The starting design was an antibody Fv directed at Enterocin A Immunity, a protein from unclassified Lachnospiraceae.

Target sequence: MNKFKKDTLLPILYDLALDETTQEDERKIIIDAKNRLETGEDFLTTVSKLKGGLMIVSADHILTENVLKLYSELLRQYPKRDIFGLPGGFIV

Starting design: VH: EVQLQQSGAELVRPGALVKLSCKASGFSITDQSMHWVKQRPEQGLELIGWIDPKKGTTIYDPKFQDKASITADTSSNTAYLQLSSLTSEDTAVYYCARLIGPRNNYWGQGTTLTVSS VL: DIKMTQSPSSMSASLGESVTITCKASRDIDDYLSWYQQKPWKSPKTLIYYTEYLIDGVPSRFSGSGSGQDYSLTISSLESDDTATYYCLQYDDDNGTFGSGTKLELK

Here is the predicted structure of the unmutated complex.
């Protein structure tokens, strides 16, 4: 329920990157976000990039269940993101 | 194998109407957005518009709002581009494509439309 | 309405060189930019999505970078097969905008 911080988001990204069910295109986005947080890049910028990448993947195919849970929570916590013109992107 | 197969070349007169087709195989068009792209001879690429067949949403570049009609038939797994009131400016190759996404983006082979009086 | 300024419009380069093609958007497009290659007489194909991610099967000598309004495609170790026209596409709005293209010829 609390907003993500580096110390709460990073373990989730690590677990998803290692999860064998994570699809390769999802894993690329997740590993990039993990690496950005580990190197001290701005947290909100990293969250924005992670969200955008997962949105593009979701427009292409259904996200895996655990990646979808992360994506859904990111959308809930950061709801004023600009509308992206890929309307096929969300699969429950 | 994923493939987008477009209809054959068209030679039409000014003022006519034409309907171009793009049949998908190896995936369902309800799973993907489909884009249409225009390329005039020796010119660049222009986005015409796109459809989300699952939601039934269609978006057009303002330049094509009164020229183009994009539809899809999910039972035949085929997307369509209809062009009306044809002029010489409509002479081009028309592509259907999946433009955005991480997996191998697919482009049709293109359909040549020639508008000649 | 987002304008895309792609440069150069054409260029020649030698085998083994590196080249960089740029696209500038009229506003921040938040990394929503992809790169396409069109070889003579062929349909285009996608090289890179979301600024930097390579499509599977694209050689790693292609790379994308940028942020905000400024984006680049770099092709290192040029091969004769790289003779093509390259386009960027921004999609930070409902319809997207292609750049005008860069024609690359090998000497």
């Amino acid at each position: 329920m609390n907003k993500f911080k580096k110390d709460t988001l990073l373990p989730i990204l690590y677990d998803l990157a290692l999860d064998e069910t994570t699809q390769e295109d999802e894993r690329k986005i997740i590993i990039d976000a993990k690496n950005r947080l580990e190197t001290g890049e701005d947290f909100l910028t990293t969250v924005s990039k992670l969200k955008g990448g997962l949105m593009i993947v979701s427009a292409d195919h259904i996200l895996t269940e655990n990646v979808l849970k992360l994506y859904s929570e990111l959308l809930r916590q950061y709801p004023k993101r600009d509308i992206f013109g890929l309307p096929g992107g969300f699969i429950v | 194998e994923v493939q987008l197969q477009q209809s054959g070349a068209e030679l039409v007169r000014p003022g006519a109407l034409v309907k171009l087709s793009c049949k998908a195989s190896g995936f369902s068009i309800t799973d993907q957005s489909m884009h249409w792209v225009k390329q005039r001879p020796e010119q660049g690429l222009e986005l015409i518009g796109w459809i989300d067949p699952k939601k039934g949403t269609t978006i057009y570049d303002p330049k094509f709002q009164d020229k183009a009609s994009i539809t899809a038939d999910t039972s035949s797994n085929t997307a369509y581009l209809q062009l009306s009131s044809l002029t010489s400016e409509d002479t081009a190759v028309y592509y259907c494509a999946r433009l955005i996404g991480p997996r191998n983006n697919y482009w049709g082979q293109g359909t040549t439309l020639t508008v000649s009086s | 309405d987002i304008k895309m300024t792609q440069s150069p419009s054409s260029m020649s380069a030698s085998l083994g060189e590196s080249v960089t093609i740029t696209c500038k958007a009229s506003r921040d497009i938040d990394d929503y930019l992809s790169w396409y290659q069109q070889k003579p007489w062929k349909s285009p194909k996608t090289l890179i999505y979301y600024t930097e991610y390579l499509i599977d099967g694209v050689p790693s000598r292609f790379s994308g970078s940028g942020s905000g309004q400024d984006y680049s495609l770099t092709i290192s170790s040029l091969e004769s097969d790289d003779t093509a026209t390259y386009y960027c596409l921004q999609y930070d709005d409902d319809n997207g905008t292609f750049g005008s293209g860069t024609k690359l010829e090998l000497k």

Residues are numbered sequentially along each chain; H: and L: mark the binder's heavy and light chains, and target residues carry no prefix. All structures and binding effects were predicted by a model, and experiments might show otherwise.

The Fv lay across a largely helical surface. In CDR-H3, H:R98 and H:R103 formed salt bridges with D60 and D25, while H:W50 and H:I100 rested on the loop residues G85 and L86. L:Y32, L:Y49 and L:Y50 gathered around I56, and L:D31 and L:E52 paired with K49.

The first trial, L:D30Y, sharply reduced predicted binding. The aspartate in CDR-L1 had only grazed S48, and with tyrosine the model could not place the binder confidently. Added bulk or lost negative charge may have been responsible, but so faint an original contact offered little explanation.

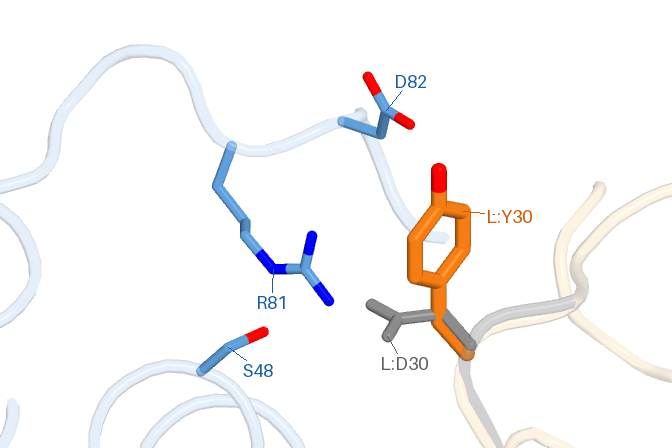
L:D30Y overlaid on the earlier pose near S48, R81 and D82, with the old side chain gray, the new one orange and target residues blue. The close-ups each come from a single predicted structure, whose polar contacts are dashed; the text follows the consensus of the predictions, so the two can differ.

With H:G101L, the design was far less likely to bind, by the model. This CDR-H3 glycine had lightly brushed I56 and D60, and the variant yielded no reliable pose. Glycine takes little room and allows unusual backbone angles, either of which the loop may have needed.

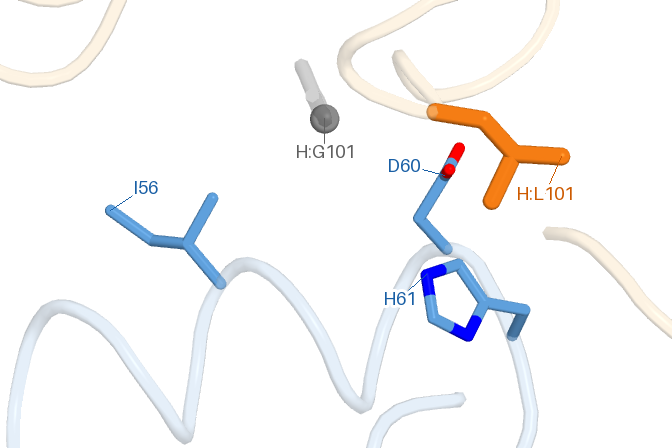
H:G101L overlaid on the earlier pose beside I56, D60 and H61.

The next trial, L:Y32F in CDR-L1, improved predicted binding and became the baseline. Tyrosine had packed against G52, M55 and I56, and phenylalanine retained G52 and I56. The hydroxyl had shown no hydrogen bond to the target, so removing it plausibly avoided burying a polar group against a nonpolar patch.

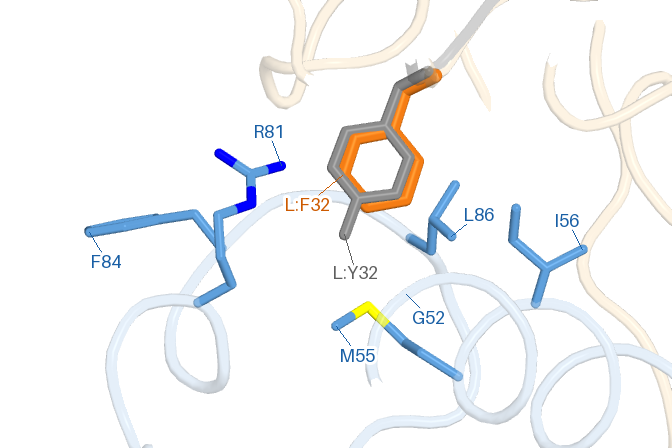
L:Y32F among G52, M55, I56, R81, F84 and L86.

H:N104L was predicted to stabilize the complex and was carried forward. Leucine gave up the asparagine's hydrogen bond to the backbone of D60, but still packed on that residue and bonded to it through its own main chain. Elsewhere, H:P102 reached I56, and salt bridges appeared between H:K55 and D82 and between L:D92 and K80. The benefit may therefore have come from how CDR-H3 seated the whole binder.

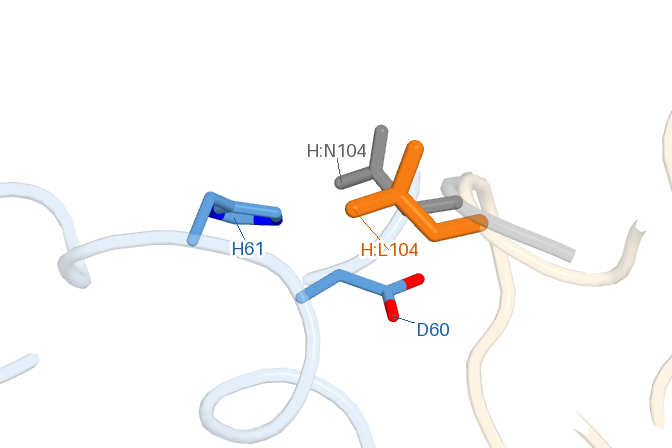
H:N104L beside D60 and H61.

Predicted affinity was lower after H:K55T, which was discarded. The CDR-H2 lysine had paired with D82, whereas the short, neutral threonine made no lasting contact. Loss of that charge pair was the likely cost.

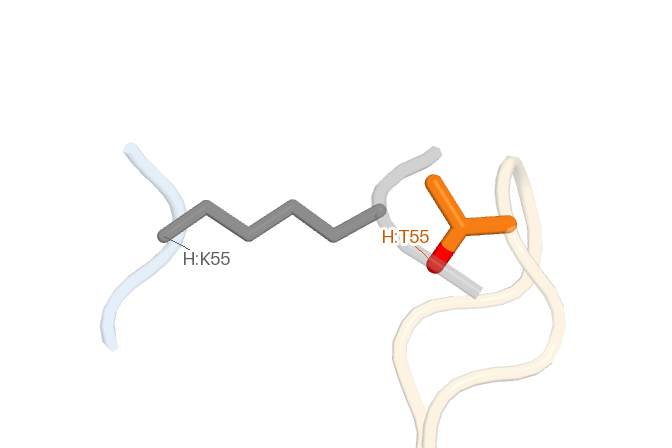
H:K55T, with the old binder overlaid on the new pose and no target residue near enough to draw.

L:L54W reduced predicted binding, leaving the baseline in place. Leucine and tryptophan alike only skimmed K28 from CDR-L2, so the contacts did not account for the difference.

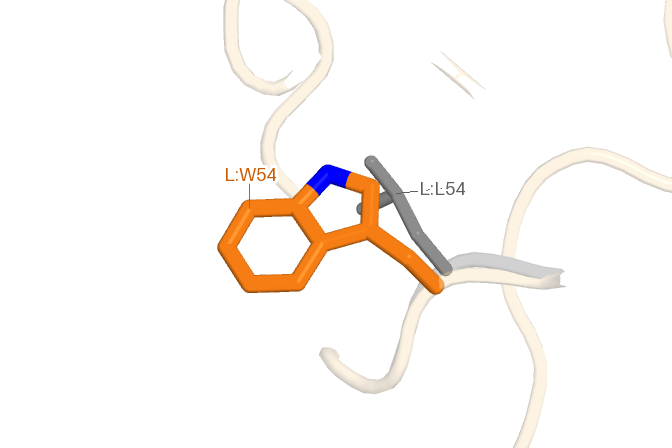
L:L54W, with no target residue near enough to draw.

In the trial of H:Q32L, predicted binding was essentially unchanged, and glutamine was retained. A hydrogen bond from this CDR-H1 position to the D60 backbone gave way to packing on D60. L:Y53 also gained contact with K28 as H:P102 lost contact with D60, and these exchanges apparently balanced.

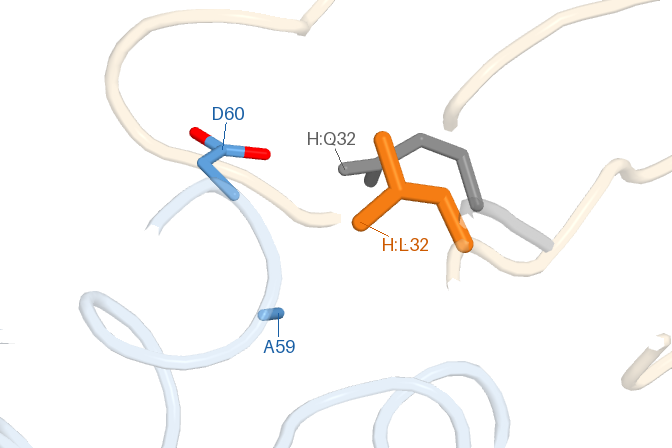
H:Q32L next to A59 and D60.

H:S33N and L:Y91I together raised predicted affinity, and both entered the baseline. In CDR-H1, serine had made no persistent contact, and asparagine just reached F84 and G85. In CDR-L3, tyrosine had packed on I56 and F84, while isoleucine kept only F84. The H:K55 salt bridge and the contact of H:P102 with I56 disappeared, so that bridge was not needed in every setting. A better fit around F84 was possible, though neither mutation could be credited alone.

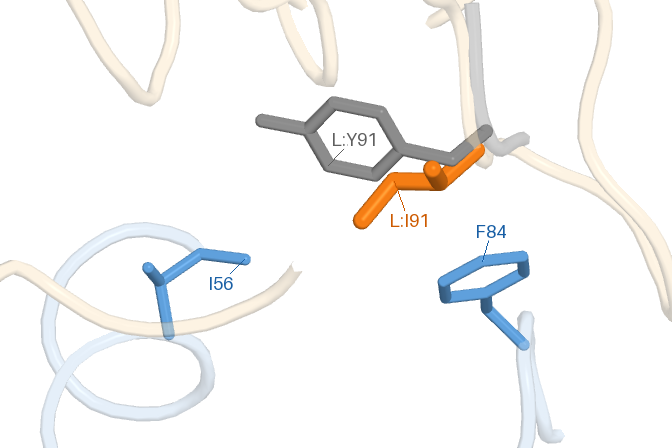
L:Y91I with I56 and F84.

The framework mutation L:Y49F was predicted to destabilize the complex and was dropped. Both rings packed on I56, and L:Y53 gained a contact with K49, which left the decline unexplained. Removing a hydroxyl, favorable at L:Y32, evidently did not suit every tyrosine around I56.

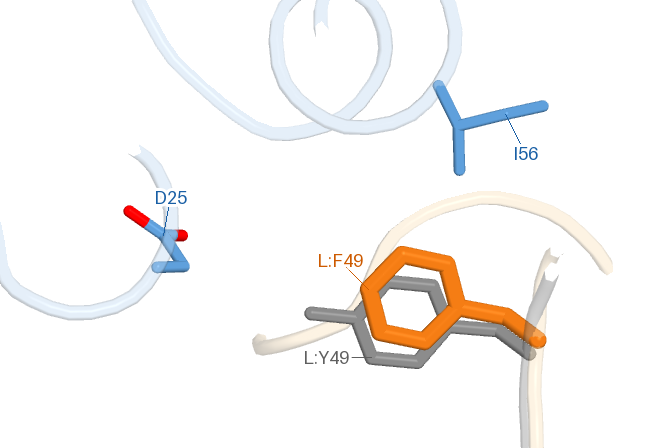
L:Y49F near D25 and I56.

Combining H:Q32H with L:D93T improved predicted binding and gave a new baseline. The glutamine had by then retained only slight contact with A59 and D60; histidine both packed on D60 and hydrogen-bonded to its backbone, as a polar ring can. Threonine in CDR-L3 preserved the aspartate's main-chain hydrogen bond with F84 while removing a charge beside that hydrophobic residue. H:R98 gained a bond to the A59 backbone, and H:I100 lost contact with I56. Either mutation could have supplied the benefit.

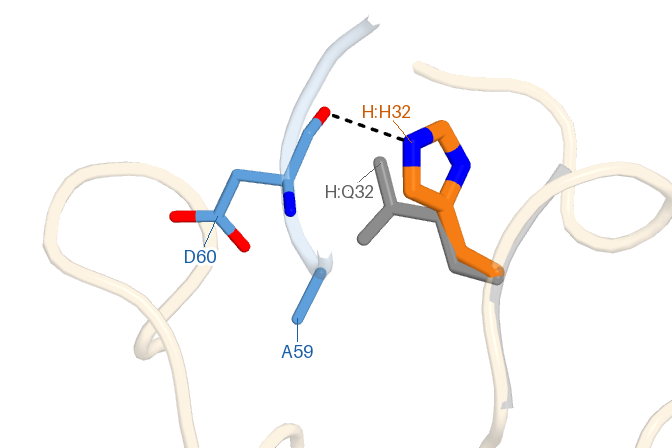
H:Q32H against A59 and D60.

With L:D92E and L:T93N, predicted affinity was lower, and neither was kept. Aspartate had formed salt bridges with K80 and R81, and a main-chain hydrogen bond to R81; the longer glutamate held only the R81 salt bridge. Asparagine lost the threonine's backbone bond with F84 and merely brushed R81, I83 and F84. The pair seemed to loosen the hold of CDR-L3 on the target loop.

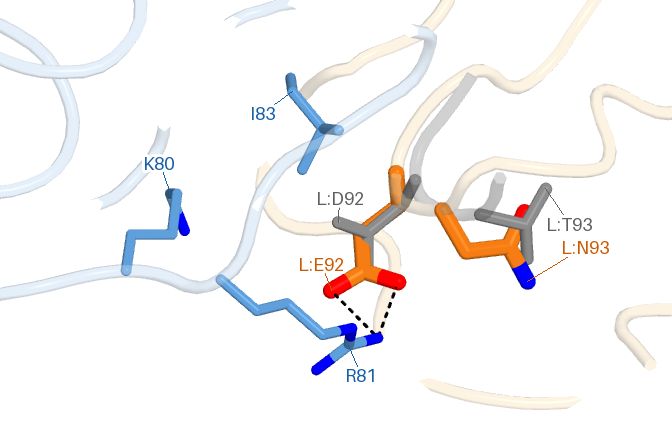
L:D92E and L:T93N alongside K80, R81 and I83.

H:L104F greatly reduced predicted binding and was set aside. Phenylalanine kept both the packing and the main-chain bond to D60, and H:I100 regained I56, so the contacts gave no clear cause. Since leucine had also outperformed asparagine, the position may have suited a nonpolar side chain of moderate size.

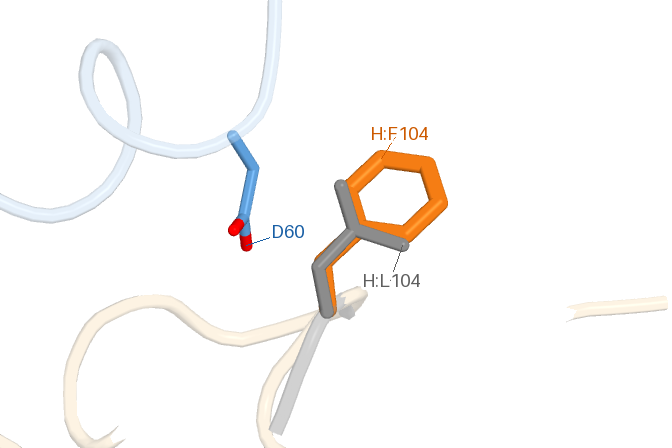
H:L104F beside D60.

The pair L:D30W and L:D92E made the design less likely to bind, by the model, and the baseline stood. Tryptophan packed on F90 but gave up a salt bridge that L:D30 now made with K80, and glutamate again held only R81, so both charge pairs with K80 were gone. The backbone bond to F84 passed from L:T93 to L:D94, H:L99 left F84, and H:H32 switched its bond from D60 to A59. Lost charge pairing probably contributed, although the two mutations could not be separated.

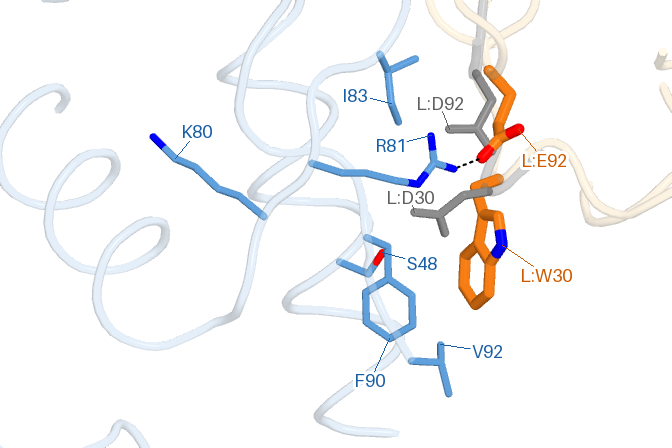
L:D30W and L:D92E among S48, K80, R81, I83, F90 and V92.

L:T93F was predicted to destabilize the complex severely and was not retained. Phenylalanine packed on M55 and A59 in place of the backbone bond with F84. The pose shifted, and H:H35, H:L47 and H:W50 all lost F84. The new ring may have competed for the space that F84 occupied between the two chains.

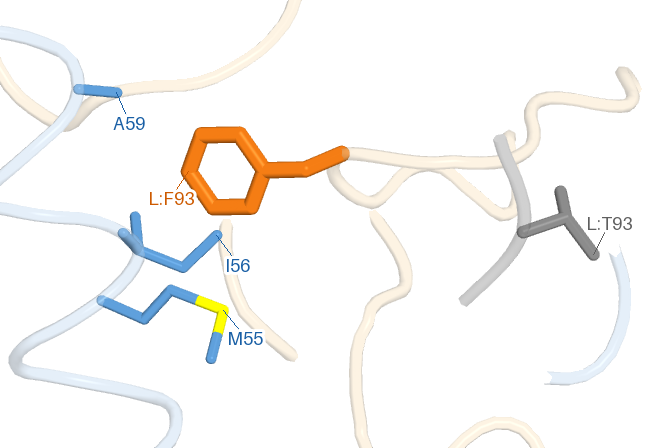
L:T93F near M55, I56 and A59, with the old binder overlaid on the new pose.

Predicted affinity was much lower with H:L104N and L:F32Y, which restored two starting residues, and the baseline was kept. Asparagine made no stable contact where leucine had engaged D60, while tyrosine kept G52, M55 and I83 but lost I56. H:H32 and H:R103 lost hydrogen bonds to D60, and H:R98 lost its bond to A59. New contacts of H:H32 with A59, H:I100 with I56 and L:Y50 with S48 apparently did not compensate. The result agreed with the earlier single mutations at both positions.

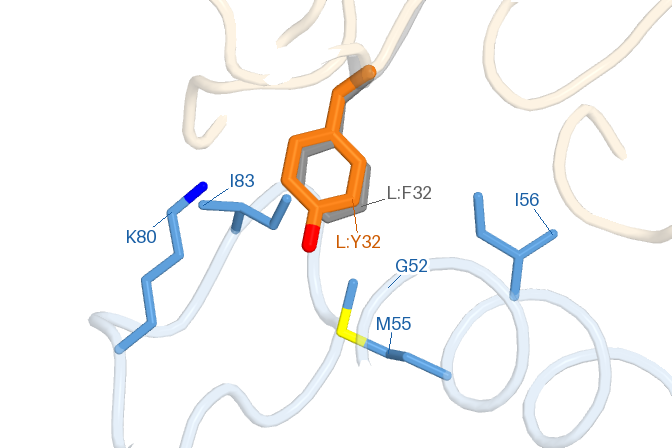
L:F32Y among G52, M55, I56, K80 and I83.

The best design overall carried H:Q32H, H:S33N, H:N104L, L:Y32F, L:Y91I and L:D93T. Its interface was modelled with confidence, and its predicted binding was far better than that of the starting design.

Final design: VH: EVQLQQSGAELVRPGALVKLSCKASGFSITDHNMHWVKQRPEQGLELIGWIDPKKGTTIYDPKFQDKASITADTSSNTAYLQLSSLTSEDTAVYYCARLIGPRLNYWGQGTTLTVSS VL: DIKMTQSPSSMSASLGESVTITCKASRDIDDFLSWYQQKPWKSPKTLIYYTEYLIDGVPSRFSGSGSGQDYSLTISSLESDDTATYYCLQIDTDNGTFGSGTKLELK

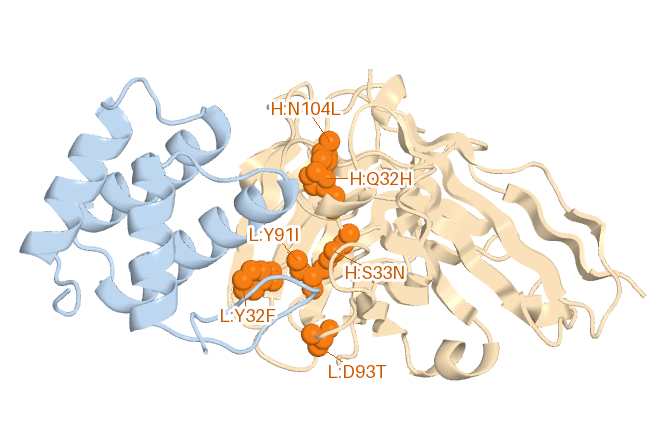
The final complex, with the target pale blue, the binder pale orange and side chains that differ from the start as orange spheres.

Taken together, the predictions favored a binder that surrounded D60 and enclosed F84. At D60, this meant a positive charge at H:R98, a hydrogen-bonding ring at H:H32 and a medium-sized aliphatic residue at H:L104, with H:R103 extending to Q23, D25 and H61. F84 was held by the largely nonpolar side chains of H:H35, H:L47, H:W50, H:L99, H:I100 and L:I91, with a compact residue at L:T93 bonding to its backbone. The helix around I56 suited aromatic rings, with phenylalanine preferred at L:F32 and tyrosine at L:Y49, alongside L:Y50. Acidic residues matched the basic rim, L:D30 and L:D92 facing K80 and R81, and L:D31 and L:E52 facing K49.

The predictions argued against added bulk at H:G101 and against large rings at L:D30, L:L54, L:T93 and H:L104. They also gave reason for caution in lengthening L:D92, although that mutation was never tested alone.